Side-chain substitutions in a minibinder against a Chlorophyta ferroxidase

The binder covers a surface of β-strands and adjoining loops on a ferroxidase from Chlorophyta, the green algae. The target sequence may be just one domain of that protein, and the binder is a helical chain of 80 residues. All structures and all shifts in binding described here come from computation, and none has been checked by experiment.

Target sequence: MESVSEKMEAYVEENDVEGGDVEYSQGVLTVRLGPKGTFVVNKQTPNRQIWLSSPVSGPFRFDFASGRWVYHRDGRDLVRQLEEEVGGLVGAPLRLD

Starting binder: PESIIEEMRRLLQIWIEEFGEGTEEFESFKSLMKSLIDELAGYLEISERVKKEAYSALDALAKEYPFGINLIERIKRILQ

Folding the sequences together gives this model.
Amino acid sequence: MESVSEKMEAYVEENDVEGGDVEYSQGVLTVRLGPKGTFVVNKQTPNRQIWLSSPVSGPFRFDFASGRWVYHRDGRDLVRQLEEEVGGLVGAPLRLD
Amino acid sequence: PESIIEEMRRLLQIWIEEFGEGTEEFESFKSLMKSLIDELAGYLEISERVKKEAYSALDALAKEYPFGINLIERIKRILQ
């Protein structure tokens, strides 16, 4: 989570995202993209889960499995989804791994 | 009036089905959101004053429950 936060902050600054701001506090990563929306990634440590609230695709609950955060319905990877959705909204490639 | 309330309830149900089990934090958010929507449903017509009060309450909920921010933004659009 801290590595994702650092990379996300650098990405938002590098691309001069209008209204862009990245905050990570107490297991909650908030990525504001101004008029494009806000992503919230919320670590639920007691359950070993991460909750994503995406302005593009809505709510997702990811479980930790084999070193990755995976969605139970289709196995999608949290990091990949963030790369695709944030990158799509900003219009520039994003790599978080 | 009634159709906007039904839309708000349908949106909340999406979050309930995804996050609804296992956390006291989500149960609190769910209860507060249901209460707000039920209060709005009690009005024959939703005045601009009531809309402004609802926006303030929704903004406060988004600050306390960050995972709910996008649901709240959708409800605010419906209410406008």
């Amino acid at each position: 989570m801290e590595s994702v936060s650092e990379k996300m902050e650098a990405y938002v600054e590098e691309n001069d995202v209008e209204g862009g701001d990245v905050e990570y506090s107490q297991g909650v990563l908030t990525v504001r993209l101004g008029p494009k929306g806000t992503f919230v990634v919320n670590k639920q440590t007691p359950n070993r889960q991460i909750w994503l609230s995406s302005p593009v695709s809505g709510p997702f609950r990811f479980d930790f499995a084999s070193g990755r955060w995976v969605y139970h319905r289709d196995g999608r990877d949290l990091v990949r989804q963030l790369e695709e959705e944030v990158g799509g909204l900003v219009g520039a490639p994003l790599r978080l791994d | 009036p009634e159709s906007i309330i039904e839309e708000m309830r349908r949106l909340l149900q999406i979050w309930i089905e995804e996050f609804g089990e296992g956390t006291e934090e989500f149960e609190s958010f769910k209860s507060l959101m249901k209460s707000l929507i039920d209060e709005l449903a009690g009005y024959l017509e939703i005045s601009e004053r009531v809309k402004k009060e609802a926006y303030s309450a929704l903004d406060a909920l988004a600050k306390e429950y960050p995972f709910g921010i996008n649901l709240i933004e959708r409800i605010k659009r419906i209410l406008q």

In the starting model, Ile14, Trp15, Glu18 and Phe19 of the binder's first helix gather around target Pro59. Binder Phe19, Thr23 and Phe67 rest against target Trp51, while Ile69 and Asn70 of the fourth helix meet target Thr38. Each round makes one substitution in the best design so far and is compared with that design.

Round 1. E18R is predicted to be a loss for binding. Glu18, in the binder's first helix, lies against target Pro59, Phe60 and Tyr71, and hydrogen-bonds to Tyr71 and the backbone of Arg61. The arginine variant has no reliable placement on the target. Arginine exchanges a hydrogen-bond acceptor for a donor and brings positive charge near target Arg61, either of which could explain the result.

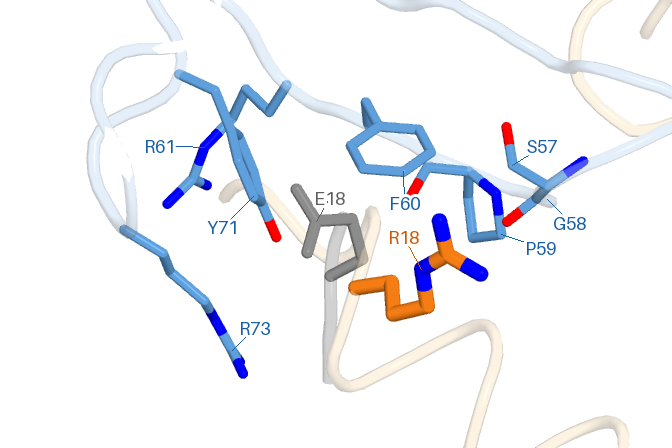
E18R overlaid on the earlier design's pose near target Pro59, Phe60, Arg61 and Tyr71, with the old side chain in gray, the new one in orange and target residues in blue. These views use one predicted model apiece and draw its polar contacts as dashes; some don't hold up in repeat predictions, and the text doesn't count them.

Round 2. T23L against the best design so far is a tie in predicted binding. Thr23 sits in a binder loop and touches target Trp51. Leucine keeps that contact and also reaches target Arg61, while binder Glu25 gains a hydrogen bond to target Gln44. These additions bring no evident benefit, and Thr23 stays.

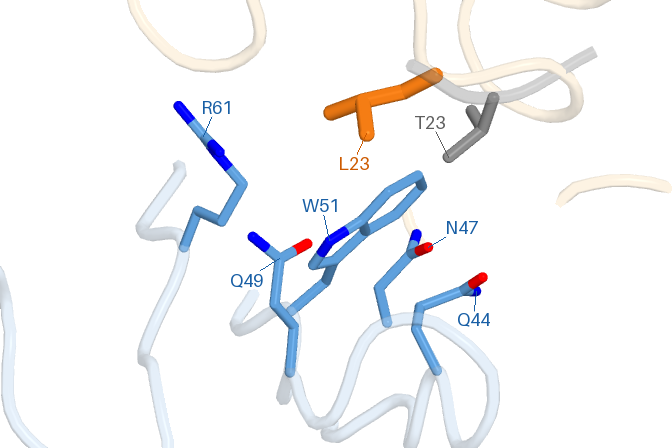
T23L with target Gln44, Trp51 and Arg61.

Round 3. N70W probably impairs binding, according to the prediction. Asn70, in the binder's fourth helix, hydrogen-bonds to target Ser53 and to the backbones of Thr38 and Ser53, and it touches Pro55. With tryptophan, no dependable model of the complex emerges. The large indole may not fit where a compact side chain lies so close to the target's main chain.

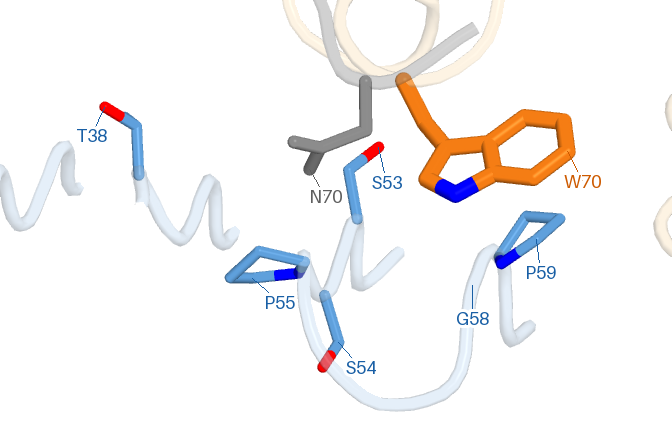
N70W with target Thr38, Ser53 and Pro55.

Round 4. In summary, W15F is a setback for predicted binding. Trp15, in the binder's first helix, lies against target Pro59, a common pairing of an aromatic face with a proline ring. Phenylalanine is also aromatic, yet the variant's position on the target is uncertain. Its smaller ring and lack of a polar group are possible causes.

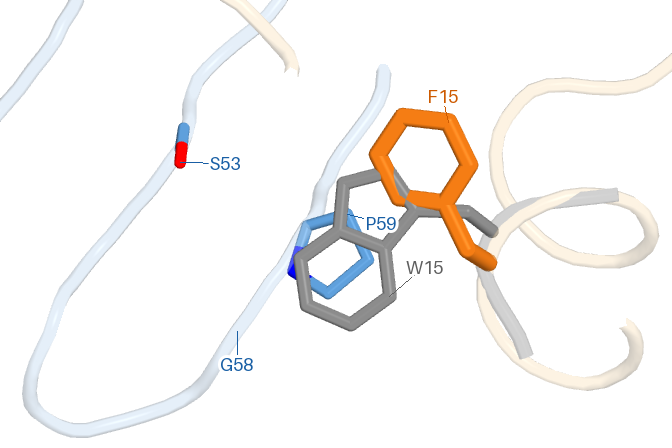
W15F with target Ser53, Gly58 and Pro59.

Round 5. The expected effect of E18K on binding, judged against the best design so far, is a reduction. The variant yields no trustworthy bound structure. Like arginine, lysine is positively charged and cannot accept the hydrogen bonds that Glu18 can take from target Tyr71 and the Arg61 backbone. The two results suggest that this site does not suit a cation.

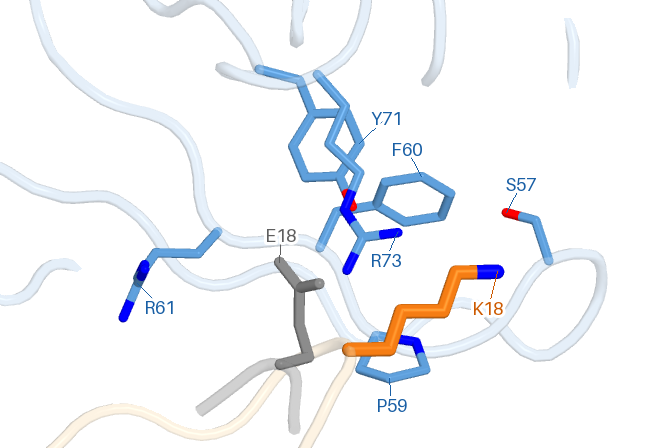
E18K overlaid on the earlier design's pose near target Pro59, Phe60, Arg61 and Tyr71.

Round 6. F19W comes out as a loss for modelled binding. Phe19, in the binder's first helix, nestles among target Trp51, Pro59 and Arg61. Tryptophan preserves the aromatic character, but the complex can no longer be modelled with confidence. The space among these target residues may be too tight, or the wrong shape, for a double ring.

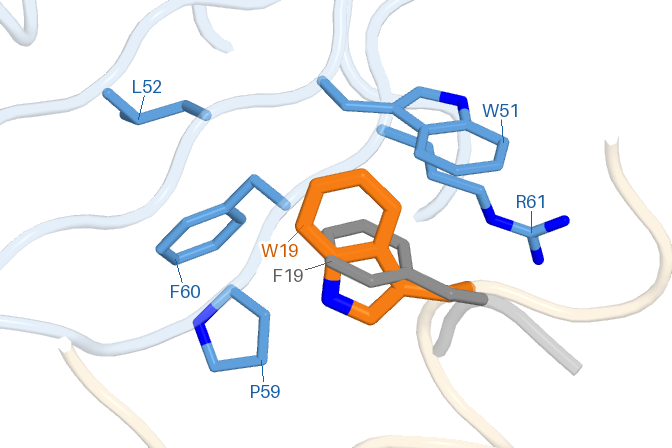
F19W with target Trp51, Pro59 and Arg61.

Round 7. When E18F is set against the best design so far, the predicted advantage goes to the existing design. The variant's binding mode is unresolved. Phenylalanine could in principle lie against target Pro59, Phe60 and Tyr71, but it cannot reproduce the hydrogen bonds of the glutamate side chain. Since it is uncharged, repulsion cannot be the whole explanation for the losses at this position.

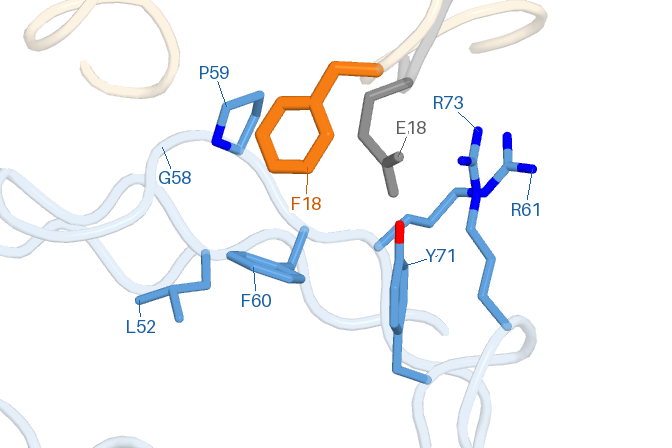
E18F overlaid on the earlier design's pose near target Pro59, Phe60, Arg61 and Tyr71.

Round 8. F19M probably weakens binding, as computed. Methionine is hydrophobic and flexible, but it lacks the flat face that binder Phe19 offers to target Trp51, Pro59 and Arg61, and the variant finds no well-defined position. Together with F19W, this suggests that the site depends on the size and shape of a phenyl ring as well as on hydrophobicity.

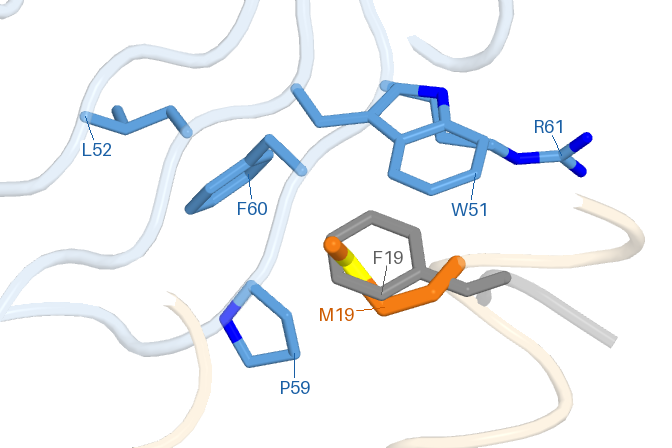
F19M with target Trp51, Pro59 and Arg61.

Round 9. E18S amounts to a predicted setback. No reliable complex is obtained. Serine can form hydrogen bonds, but it is uncharged and probably too short to span target Tyr71 and the Arg61 backbone. All the replacements tried for binder Glu18 are consistent with a need for both its reach and its carboxylate.

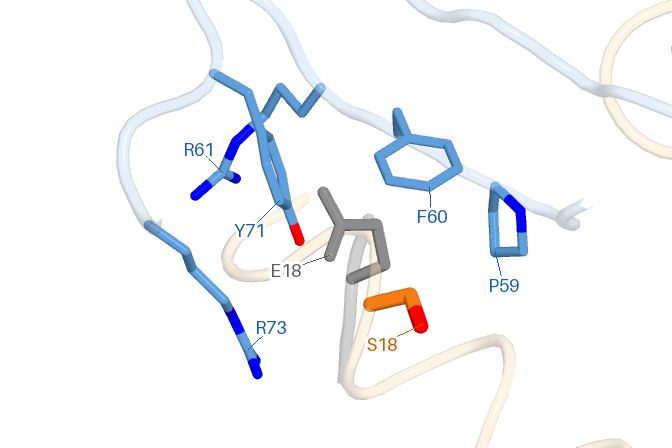
E18S overlaid on the earlier design's pose near target Phe60, Arg61 and Tyr71.

Round 10. The effect of W15T is a reduction in computed binding. The variant cannot be placed on the target with any certainty. Threonine carries a hydroxyl but has no ring to cover target Pro59 as binder Trp15 does. Its β-branched side chain is also less suited to a helix, which may contribute.

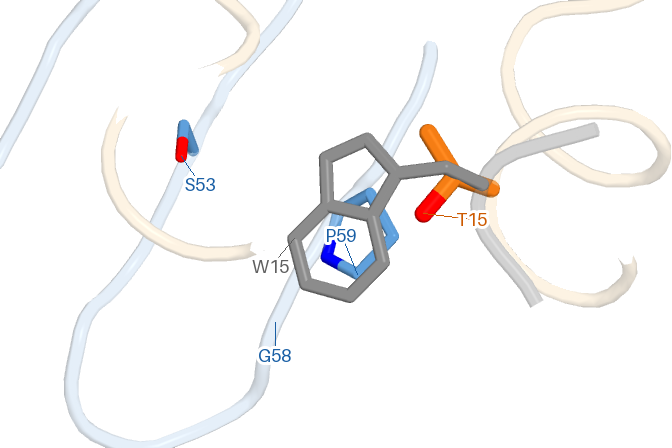
W15T with target Ser53, Gly58 and Pro59.

Round 11. W15Y is predicted to be a gain for binding. Tyrosine keeps the contact with target Pro59 and adds a hydrogen bond to target Ser53. Binder Glu25 also bonds to target Gln44, although that same bond accompanied no gain in round 2. Phenylalanine supplies only a ring and threonine a hydroxyl without one, so the benefit plausibly comes from a ring that holds a hydroxyl within reach of Ser53. Tyr15 is carried forward.

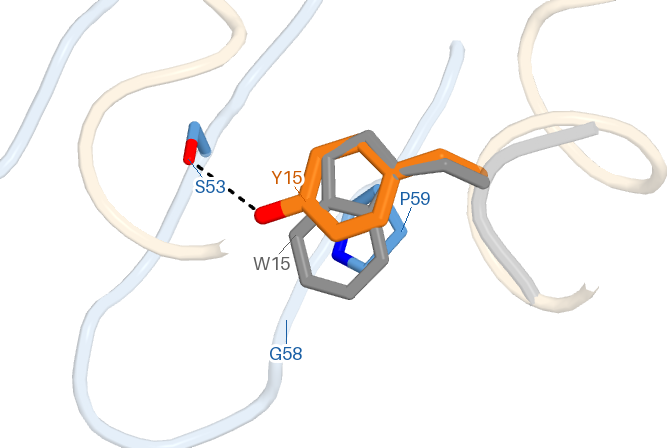
W15Y with target Ser53, Gly58 and Pro59.

Round 12. Between N70P and the best design so far, the predicted advantage goes to the variant. Proline gives up the hydrogen bonds of Asn70 and its contact with target Pro55, and instead sits against target Val40 and Ser53. Binder Glu73 gains a hydrogen bond to target Thr38, and binder Tyr15 now touches Ser53 without hydrogen-bonding to it. The bond from binder Glu25 to target Gln44 disappears, as does the packing of binder Phe67 against target Trp51. With so much exchanged, the contacts alone do not explain the gain. A compact, rigid ring may fit these strands better than asparagine or the bulky tryptophan. Pro70 is kept alongside Tyr15.

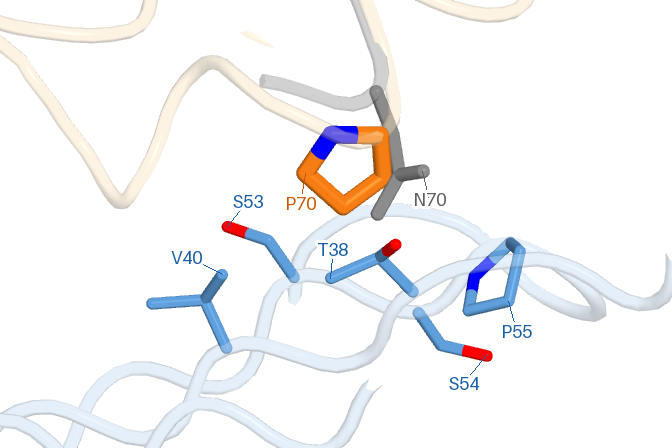
N70P with target Thr38, Val40, Ser53 and Pro55.

Round 13. E18F, now made in the design carrying Tyr15 and Pro70, is expected to impair binding severely. In this background binder Glu18 lies against target Pro59, Phe60, Arg61 and Tyr71, with hydrogen bonds to Arg61 and Tyr71. Phenylalanine again leaves the complex without a credible model. The substitutions adopted elsewhere evidently do not compensate for removing the carboxylate.

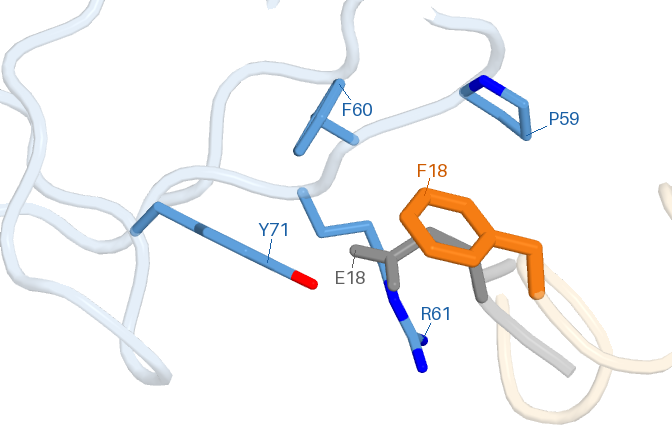
E18F with target Pro59, Phe60, Arg61 and Tyr71.

Round 14. In sum, T23N is an improvement in predicted binding. Asparagine in the binder loop keeps threonine's contact with target Trp51 and adds a hydrogen bond to target Gln44. Binder Phe67 also settles back against Trp51. Leucine at this position made no difference in an earlier background, which suggests that an amide partner for Gln44 is worth more here than extra nonpolar surface. Asn23 joins the best design so far.

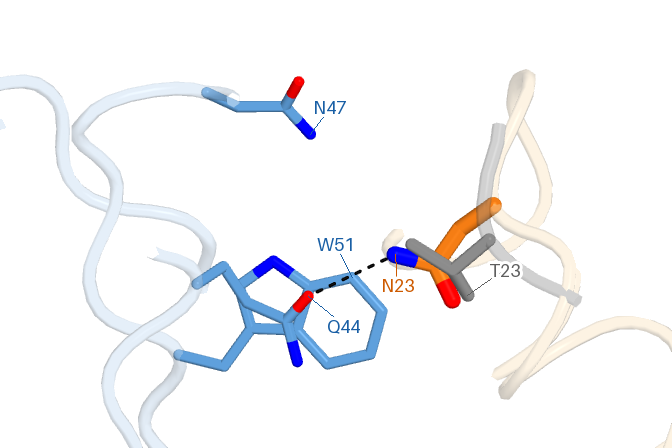
T23N with target Gln44, Asn47 and Trp51.

Round 15. The effect of E17D on predicted binding is neutral. Position 17 lies in the binder's first helix, next to Glu18, but neither glutamate nor aspartate makes a lasting contact with the target. Shortening the side chain while keeping its charge therefore has little to disturb at the interface. Glu17 is retained.

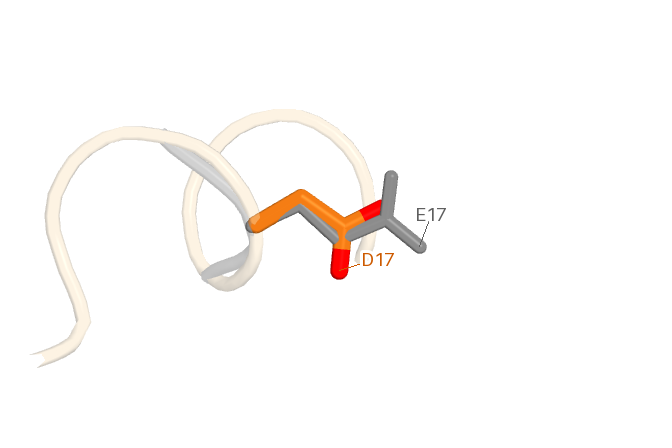
E17D, with no target residue near enough to be drawn.

Round 16. F26N is predicted to be a large loss for binding. Phe26, in the binder's second helix, lies against target Trp51 in the best design so far. With asparagine, the binder has no convincing position on the target. A small polar amide cannot replace that aromatic contact, and the loss of the ring may also loosen the binder's own fold.

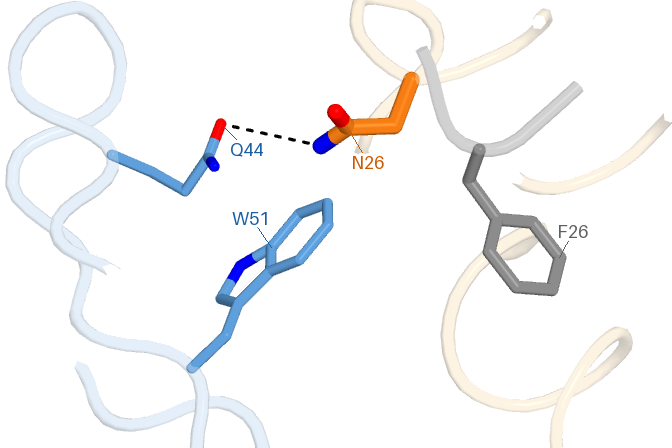
F26N with target Gln44 and Trp51.

The best design overall carries W15Y, N70P and T23N. Its predicted binding is far better than that of the starting design, and its interface is modelled with confidence.

Final binder: PESIIEEMRRLLQIYIEEFGEGNEEFESFKSLMKSLIDELAGYLEISERVKKEAYSALDALAKEYPFGIPLIERIKRILQ

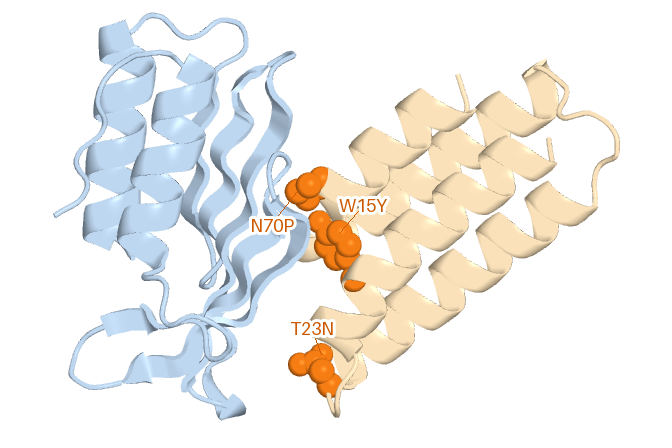
The whole final complex, with the target in pale blue, the binder in pale orange and the side chains that differ from the start as orange spheres.

The predictions favor a binder that covers target Pro59 and Trp51 with aromatic rings and anchors a carboxylate beside target Arg61 and Tyr71. Binder Glu18 supplies that anchor, hydrogen-bonding to both residues and, in the final model, forming a salt bridge with Arg61. Position 19 prefers phenylalanine, which bridges Trp51 and Pro59. Position 15 prefers tyrosine, which lies on Pro59 and Ser53, although its hydrogen bond to Ser53 does not persist. Binder Phe26 and Phe67 add further rings against Trp51, and Phe67 also bonds to Ser53 through its backbone.

Around this core, the models favor asparagine at binder position 23, paired with target Gln44, and a compact proline at position 70, against target Val40 and Ser53. Binder Ile14, Pro66, Ile69 and Glu73 also touch the target but were not varied. The predictions argue against positive, aromatic or short side chains at position 18, tryptophan or methionine at 19, phenylalanine or threonine at 15, a small polar residue at 26 and a bulky one at 70.